Biochemist: The target is an actinomycete hydroxyisourate hydrolase: MVLSVEVVDCSFGMAAADVGVVLTRQVGLRWRELASGRTGTDGRLAIWTEPTIDAGIYQLAVDLDGYYSILGAVPLHPRAVVEFRVADPDADLHLPLMVTSNSYLSYRGCG

The starting binder is a nanobody: QVQLQESGGGLVQPGGSLRLSCAASGTSSLSDFGGWYRQAPGKERELVASILGDDNPNYAESVEGRFTISRDNVKNTLYLQMNSLKPEDTAMYYCRDLFRDSWGQGTQVTVSS

The predicted pose of the binder on its target:
Amino acid sequence: MVLSVEVVDCSFGMAAADVGVVLTRQVGLRWRELASGRTGTDGRLAIWTEPTIDAGIYQLAVDLDGYYSILGAVPLHPRAVVEFRVADPDADLHLPLMVTSNSYLSYRGCG
Amino acid sequence: QVQLQESGGGLVQPGGSLRLSCAASGTSSLSDFGGWYRQAPGKERELVASILGDDNPNYAESVEGRFTISRDNVKNTLYLQMNSLKPEDTAMYYCRDLFRDSWGQGTQVTVSS
Repeated sequence: MVLSVEVVDCSFGMAAADVGVVLTRQVGLRWRELASGRTGTDGRLAIWTEPTIDAGIYQLAVDLDGYYSILGAVPLHPRAVVEFRVADPDADLHLPLMVTSNSYLSYRGCG
Repeated sequence: QVQLQESGGGLVQPGGSLRLSCAASGTSSLSDFGGWYRQAPGKERELVASILGDDNPNYAESVEGRFTISRDNVKNTLYLQMNSLKPEDTAMYYCRDLFRDSWGQGTQVTVSS
């Protein structure tokens, strides 16, 4: 399965490139890092590309401070954290994140 | 961008203690998404301890109960308290800012009688 992230900067209508992303999984009362990466020039990152992933609860953490500091701005949210469920370990997931300096929106994409 | 500086390494006898510090300059996520890693000669770099956005740190099994990771969010500083040190803890210790994929220069810890 492929878990992909896309970050779109809605303030400027453009892909948010070189944005840090960390994928964690809930294990008991703790979160364990599974992967990390940075979005490409198209604002996309395939953060998990193994054949399968364990079913469970996951988080994506997305570095808004890092991204907006390059643009000379201080965002309201220093990072976006999206908690989501993986129910089918073999099915691809696409998770777009639309951002401004004052907001972020997460949803399940068709991708 | 982010510069990380480790300090607090040194030579210590078995059973001794050391406290490592990692200070970040610039915009950093070190105290929220950061970790300590170590590399002994001829071995690969390994995770020692990490903070991943909450107050439930992760530890390698070989150091659990002896090492404590902590942070100061105001100073953007990450700490590693190392107690009951053993010769096998001898390594270069590095801090890492996970979001920035940034590493410090390392600080040497040597445990020797």

Where do they meet?

Structural biologist: On the target's strands, where a largely nonpolar patch around G20, V22 and A61 is bordered by charged R30, R32, E33, R38, D63 and R79. The binder's F33 in CDR1 and F99 in CDR3 cover the patch, while CDR2 lies along target L29 to E33. Numbering runs sequentially along each chain, without an antibody scheme. All structures and binding outcomes here are computed, not measured. Each trial edits the template, meaning the best design so far.

Biochemist: Binder L52 rests on target R32 and E33, and binder D54 grazes target W31. What is the impact of L52→S + D54→I?

Structural biologist: Predicted binding strength decreases sharply, so the template stays. No reliable pose emerges. Losing leucine's packing may matter, but the edits can't be separated.

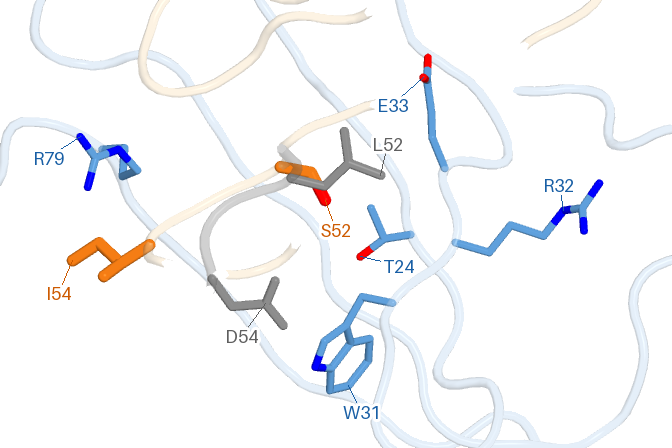
L52→S + D54→I near target W31, R32 and E33, with old side chains gray, new ones orange and target residues blue. Throughout, dashed lines are the polar contacts of just the one model drawn; a bond that most other predictions lack is treated as absent in the text.

Biochemist: Binder N56 hydrogen-bonds to target L29's backbone, R96 skims target E33 and S36, and F99 covers the patch. True or false: N56→R + R96→F + F99→A favors binding.

Structural biologist: False; it is predicted to disfavor binding strongly, and the binder can't be placed with confidence. I suspect the loss of F99's ring, though the other edits could contribute.

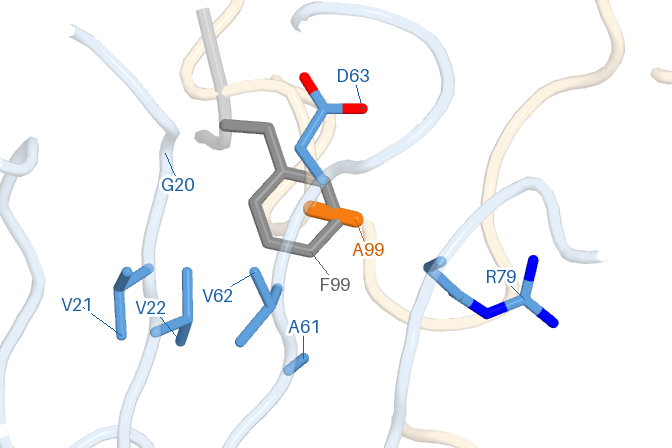
F99→A beside target G20, V22, A61 and D63.

Biochemist: Binder L98 lies against target V22 and E33, R100 pairs with target D63, and N56 still holds target L29. If I introduce N56→D + L98→F + R100→Q, does binding go down?

Structural biologist: No, predicted binding holds about steady, and the template stays. F98 keeps the packing and adds a backbone hydrogen bond to target S36, perhaps offsetting the lost links to L29 and D63.

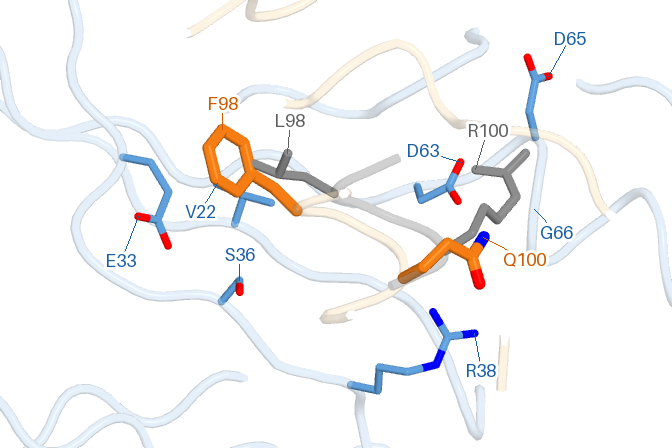
L98→F + R100→Q with target V22, E33, S36 and D63.

Biochemist: Binder F33 sits on target V22, A61 and R79, and L52 on target R32 and E33. Briefly: F33→L + L52→G and binding?

Structural biologist: Impairs it badly in the prediction, leaving no dependable pose. Both side chains shrink, which probably removes nonpolar contact.

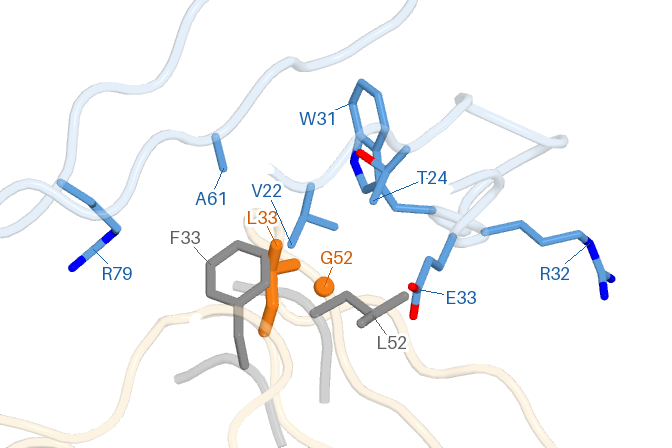
F33→L + L52→G with target V22, R32, E33, A61 and R79.

Biochemist: In CDR2, P57 brushes target R30, and N58 hydrogen-bonds to target W31's backbone. Describe the change in affinity from P57→L + N58→D.

Structural biologist: Predicted affinity rises, and this becomes the template. D58 forms a salt bridge with target R32 and a hydrogen bond to target E33's backbone. L57's backbone bonds to target R30. Binder S50 and D54 also gain links to target E33 and R79, respectively. An acid plausibly suits this arginine-rich edge, and replacing proline may let the backbone adjust.

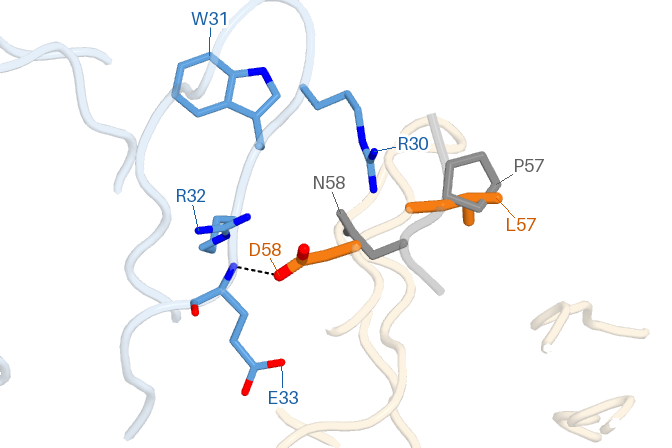
P57→L + N58→D along target R30, W31, R32 and E33.

Biochemist: Now binder D54 pairs with target R79, while F33 and L98 both lean on target V22. Tell me if F33→D + D54→Q + L98→F compromises binding.

Structural biologist: Yes, predicted binding is severely compromised. Binder D33 pairs with target R79, but Q54 lets go and F98 touches only target E33. Trading a ring for a charge on the nonpolar patch is a likely cost.

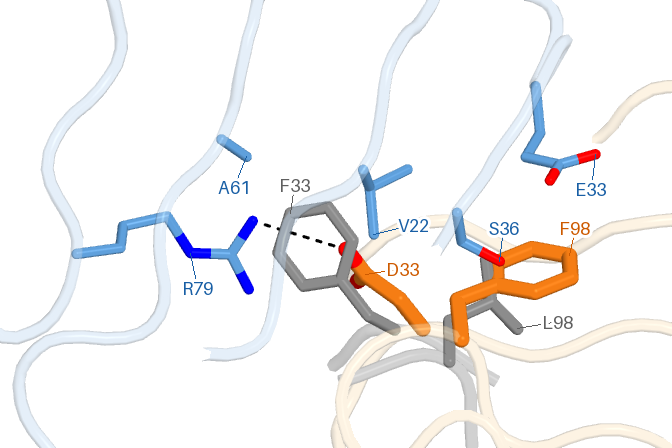
F33→D + L98→F near target V22, E33, A61 and R79.

Biochemist: Binder L52 contacts target T24, R32 and E33, and L57 has its backbone bond to target R30. What is the impact of L52→M + L57→Y?

Structural biologist: Modelled binding strength decreases. M52 keeps leucine's partners, but Y57 loses the backbone bond, and binder S50, D54 and D58 each lose a polar link. The new side chains may shift CDR2.

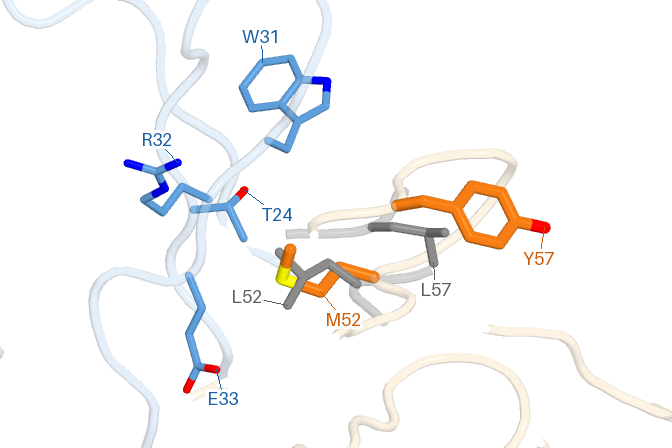
L52→M + L57→Y beside target T24, W31, R32 and E33.

Biochemist: Binder L52 and D58 both engage target R32 and E33, and L98 meets target V22 and E33. True or false: L52→I + D58→V + L98→I favors binding.

Structural biologist: False; it is expected to disfavor binding heavily. I52 keeps only target E33, I98 only target V22, and V58 cannot form the salt bridge. Lost charge pairing and awkward beta-branched shapes could both contribute.

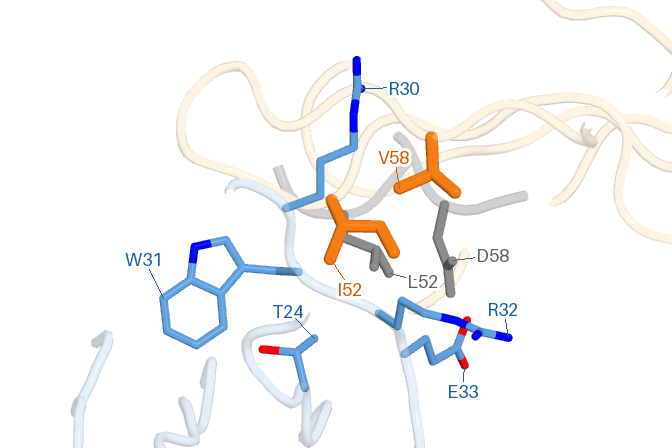
L52→I + D58→V with target T24, R30, R32 and E33.

Biochemist: Binder D32 now just grazes target R79, F33 covers the patch, and L57 bonds to target R30. If I introduce D32→N + F33→I + L57→G, does binding go down?

Structural biologist: Yes, predicted binding drops steeply, with no trustworthy pose. Isoleucine may be a poor substitute for the flat ring, and glycine may loosen CDR2.

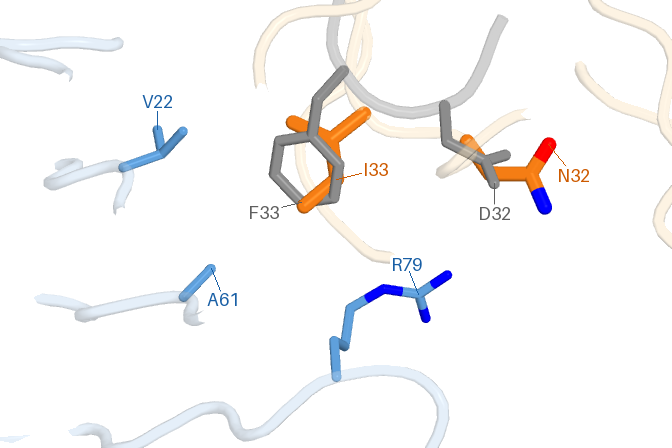
D32→N + F33→I near target V22, A61 and R79.

Biochemist: Binder F99 nestles against target G20, V22, A61, V62 and D63, its backbone bonded to target R38. Briefly: F99→R and binding?

Structural biologist: Impairs it greatly in the prediction, and no convincing complex forms. This lone edit shows that position 99 matters. Even with target D63 nearby, arginine apparently can't replace the ring's packing.

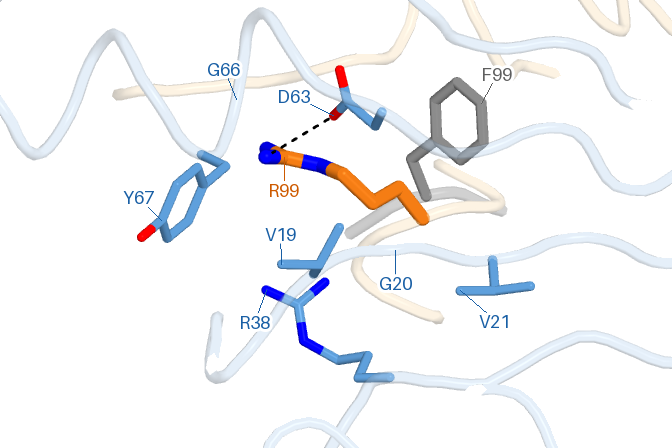
F99→R with target G20, R38 and D63.

Biochemist: Binder F33 rests on target V22, A61 and R79, S50 hydrogen-bonds to target E33, and N56 now lies against target W31. Describe the change in affinity from F33→Y + S50→T + N56→Q.

Structural biologist: Predicted affinity rises, and all three edits enter the template. Y33 preserves the ring's contacts, and Q56 adds a hydrogen bond to target W31. T50 loses its bond and L52 its packing, but binder D58 gains a salt bridge to target R30, and binder R96 one to target E33. Those gains may outweigh the losses, though no single edit can take credit.

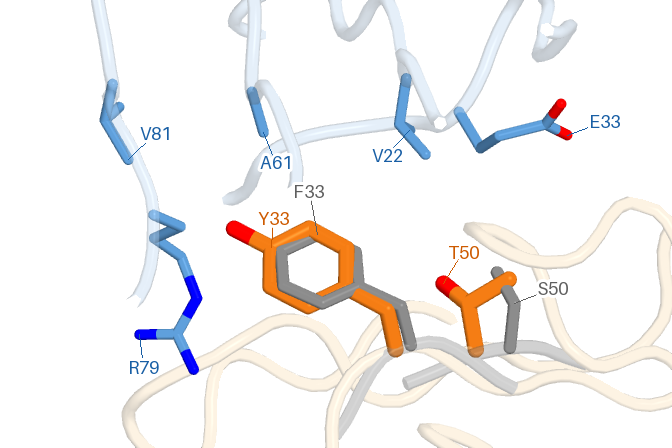
F33→Y + S50→T beside target V22, E33, A61 and R79.

Biochemist: In CDR3, R96 bonds to target E33 and S36, L98 touches that same E33, and D101 skims S36. Tell me if R96→N + L98→Y + D101→E compromises binding.

Structural biologist: Yes, computed binding is much weaker. Y98 still meets target E33 and E101 reaches target G37, but N96 has no lasting contact, and binder Y37 loses its hydrogen bond to E33. Stripping that target acid of polar partners may be the cost.

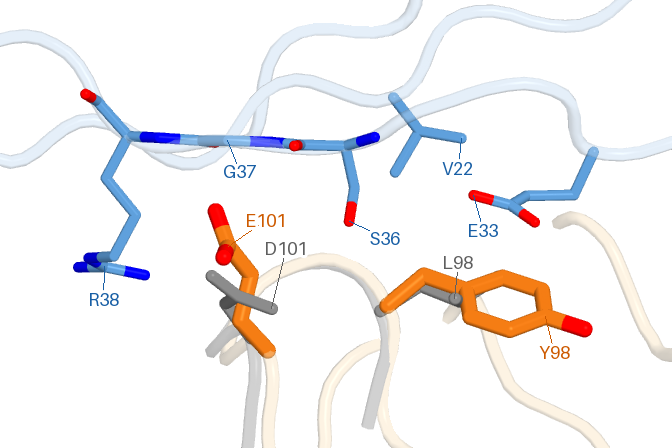
L98→Y + D101→E near target E33, S36, G37 and R38.

Biochemist: Binder D58 forms salt bridges with target R30 and R32. What is the impact of D58→N?

Structural biologist: Predicted binding strength decreases sharply. N58 manages only a hydrogen bond to target W31's backbone. Since asparagine is nearly aspartate's size, the negative charge appears to be what counts.

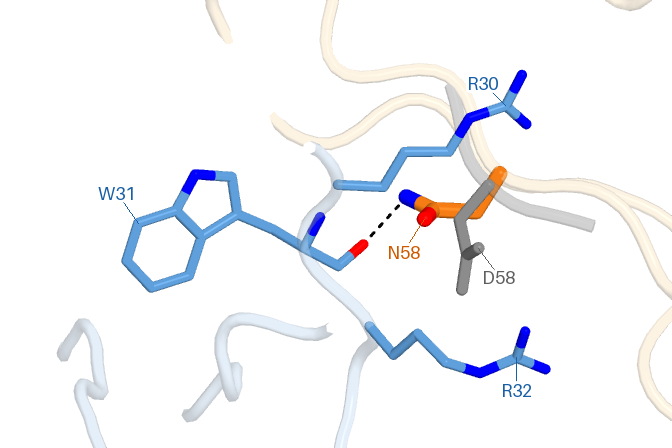
D58→N with target R30, W31 and R32.

Biochemist: In this template, binder D32 pairs with target R79, L57 only brushes target R30, and F99 covers the patch. True or false: D32→F + L57→R + F99→S favors binding.

Structural biologist: False; modelled binding is far poorer, without a credible pose. Small, polar serine probably leaves the patch uncovered, and R57 might repel target R30.

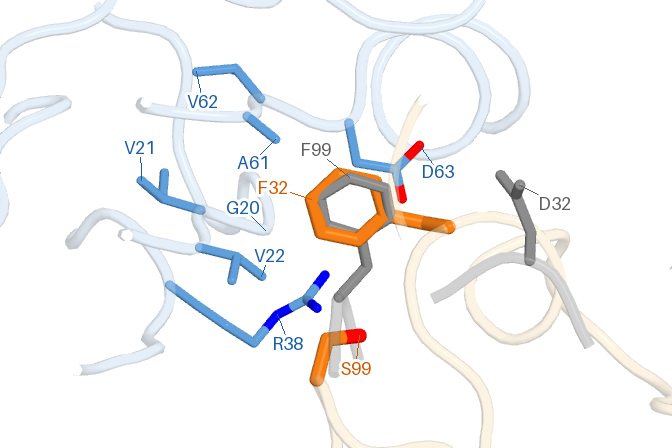
D32→F + F99→S with target G20, V22, A61 and D63.

Biochemist: Beside F99 on the patch, binder R100 sits close to the like-charged target R38. If I introduce F99→L + R100→I, does binding go down?

Structural biologist: Yes, predicted binding drops a long way, and the binder's placement is uncertain. Removing a possible repulsion isn't enough. Position 99 may need a ring's shape as well as hydrophobicity, though the second edit clouds that inference.

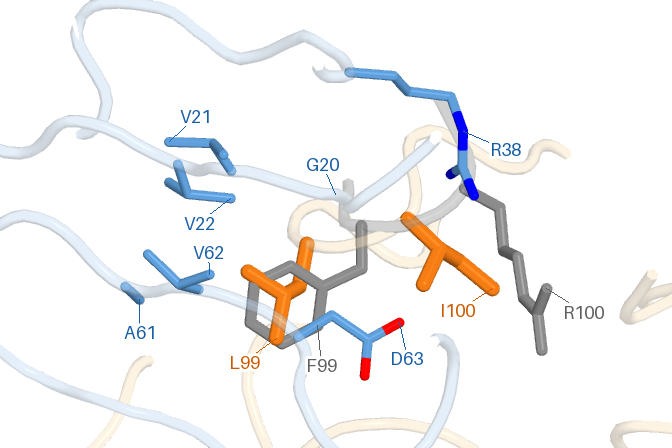
F99→L + R100→I near target V22, R38, A61 and D63.

Biochemist: Back in CDR1, D32 has its salt bridge to target R79. Briefly: D32→P and binding?

Structural biologist: Improves it in the prediction, so P32 joins the template. Proline hardly touches target R79, but binder F99 now packs against that arginine, and R100 no longer crowds target R38. Proline may stiffen CDR1 helpfully or free R79 to meet the ring; its own contacts don't explain the gain.

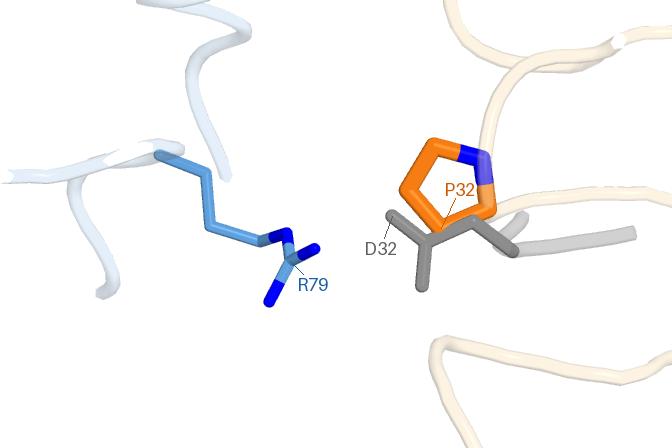
D32→P beside target R79.

Biochemist: Binder P32, T50 and R100 make only glancing contact with target R79, E33 and R38, respectively. Describe the change in affinity from P32→D + T50→S + R100→S.

Structural biologist: Predicted affinity falls a great deal. D32 regains its salt bridge and binder L52 its packing, while the serines stay peripheral. However, binder D58 loses its bridge to target R30, and binder Y59 its backbone bond to target R32. Residues with little direct contact may still set how the binder sits.

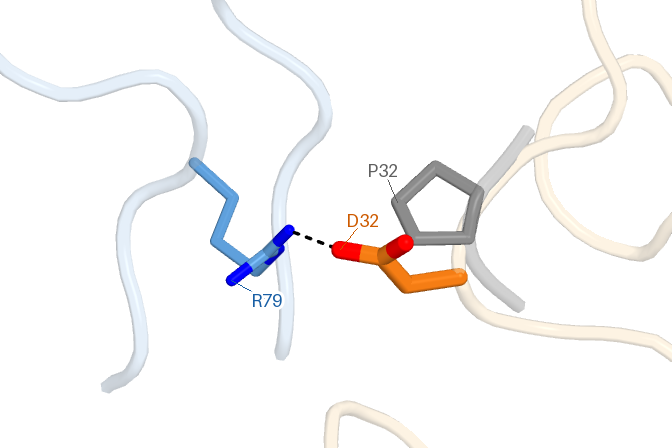
P32→D beside target R79.

Biochemist: Binder F99 spans the patch and reaches target D63 and R79. Tell me if F99→E compromises binding.

Structural biologist: Yes, predicted binding is badly compromised, with no reliable pose. Glutamate probably fits poorly against nonpolar residues and the acidic target D63.

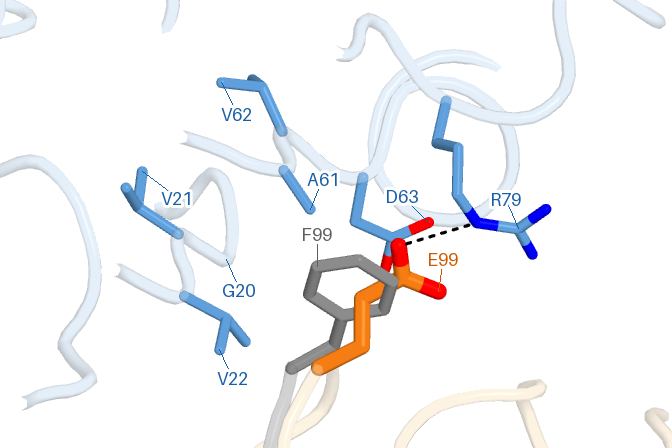
F99→E with target G20, V22, A61, D63 and R79.

Biochemist: Which design comes out best overall?

Structural biologist: The one carrying D32→P + F33→Y + S50→T + N56→Q + P57→L + N58→D. It is predicted to bind far better than the start, with a confidently modelled interface: QVQLQESGGGLVQPGGSLRLSCAASGTSSLSPYGGWYRQAPGKERELVATILGDDQLDYAESVEGRFTISRDNVKNTLYLQMNSLKPEDTAMYYCRDLFRDSWGQGTQVTVSS

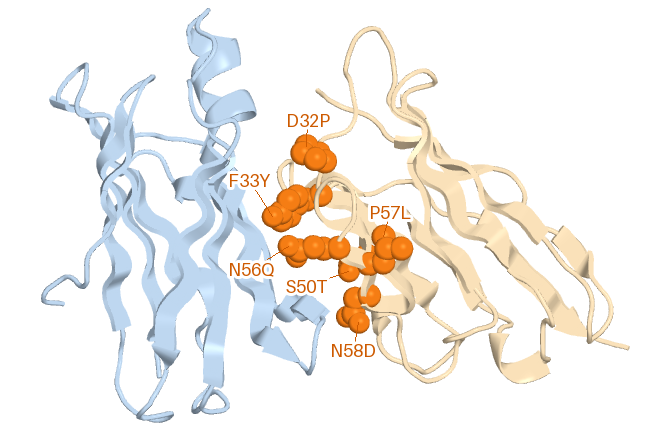
The whole final complex, with the target pale blue, the binder pale orange and side chains that differ from the start as orange spheres.

Biochemist: So what does this target want from a binder?

Structural biologist: The predictions favor aromatic rings on the patch around target V22 and A61: phenylalanine at binder position 99, and tyrosine or phenylalanine at 33. They also favor aspartate at 58, facing target R30 and R32, and proline over aspartate at binder position 32. Single edits support the choices at 99, 58 and 32; the case for 33 rests on combined edits.

Around that core, binder Y59 bonds to target R32, framework E64 pairs with target R30, Y37 and L98 meet target E33, and R96 and D101 contact target S36 to R38.

The predictions argue against neutralizing binder position 58 or replacing either ring with a small, aliphatic or charged side chain. Every trial changing binder L52 or R96 also fares worse, though always alongside other edits. An added salt bridge is no guarantee of better predicted binding, so judge it by what happens across the rest of the interface.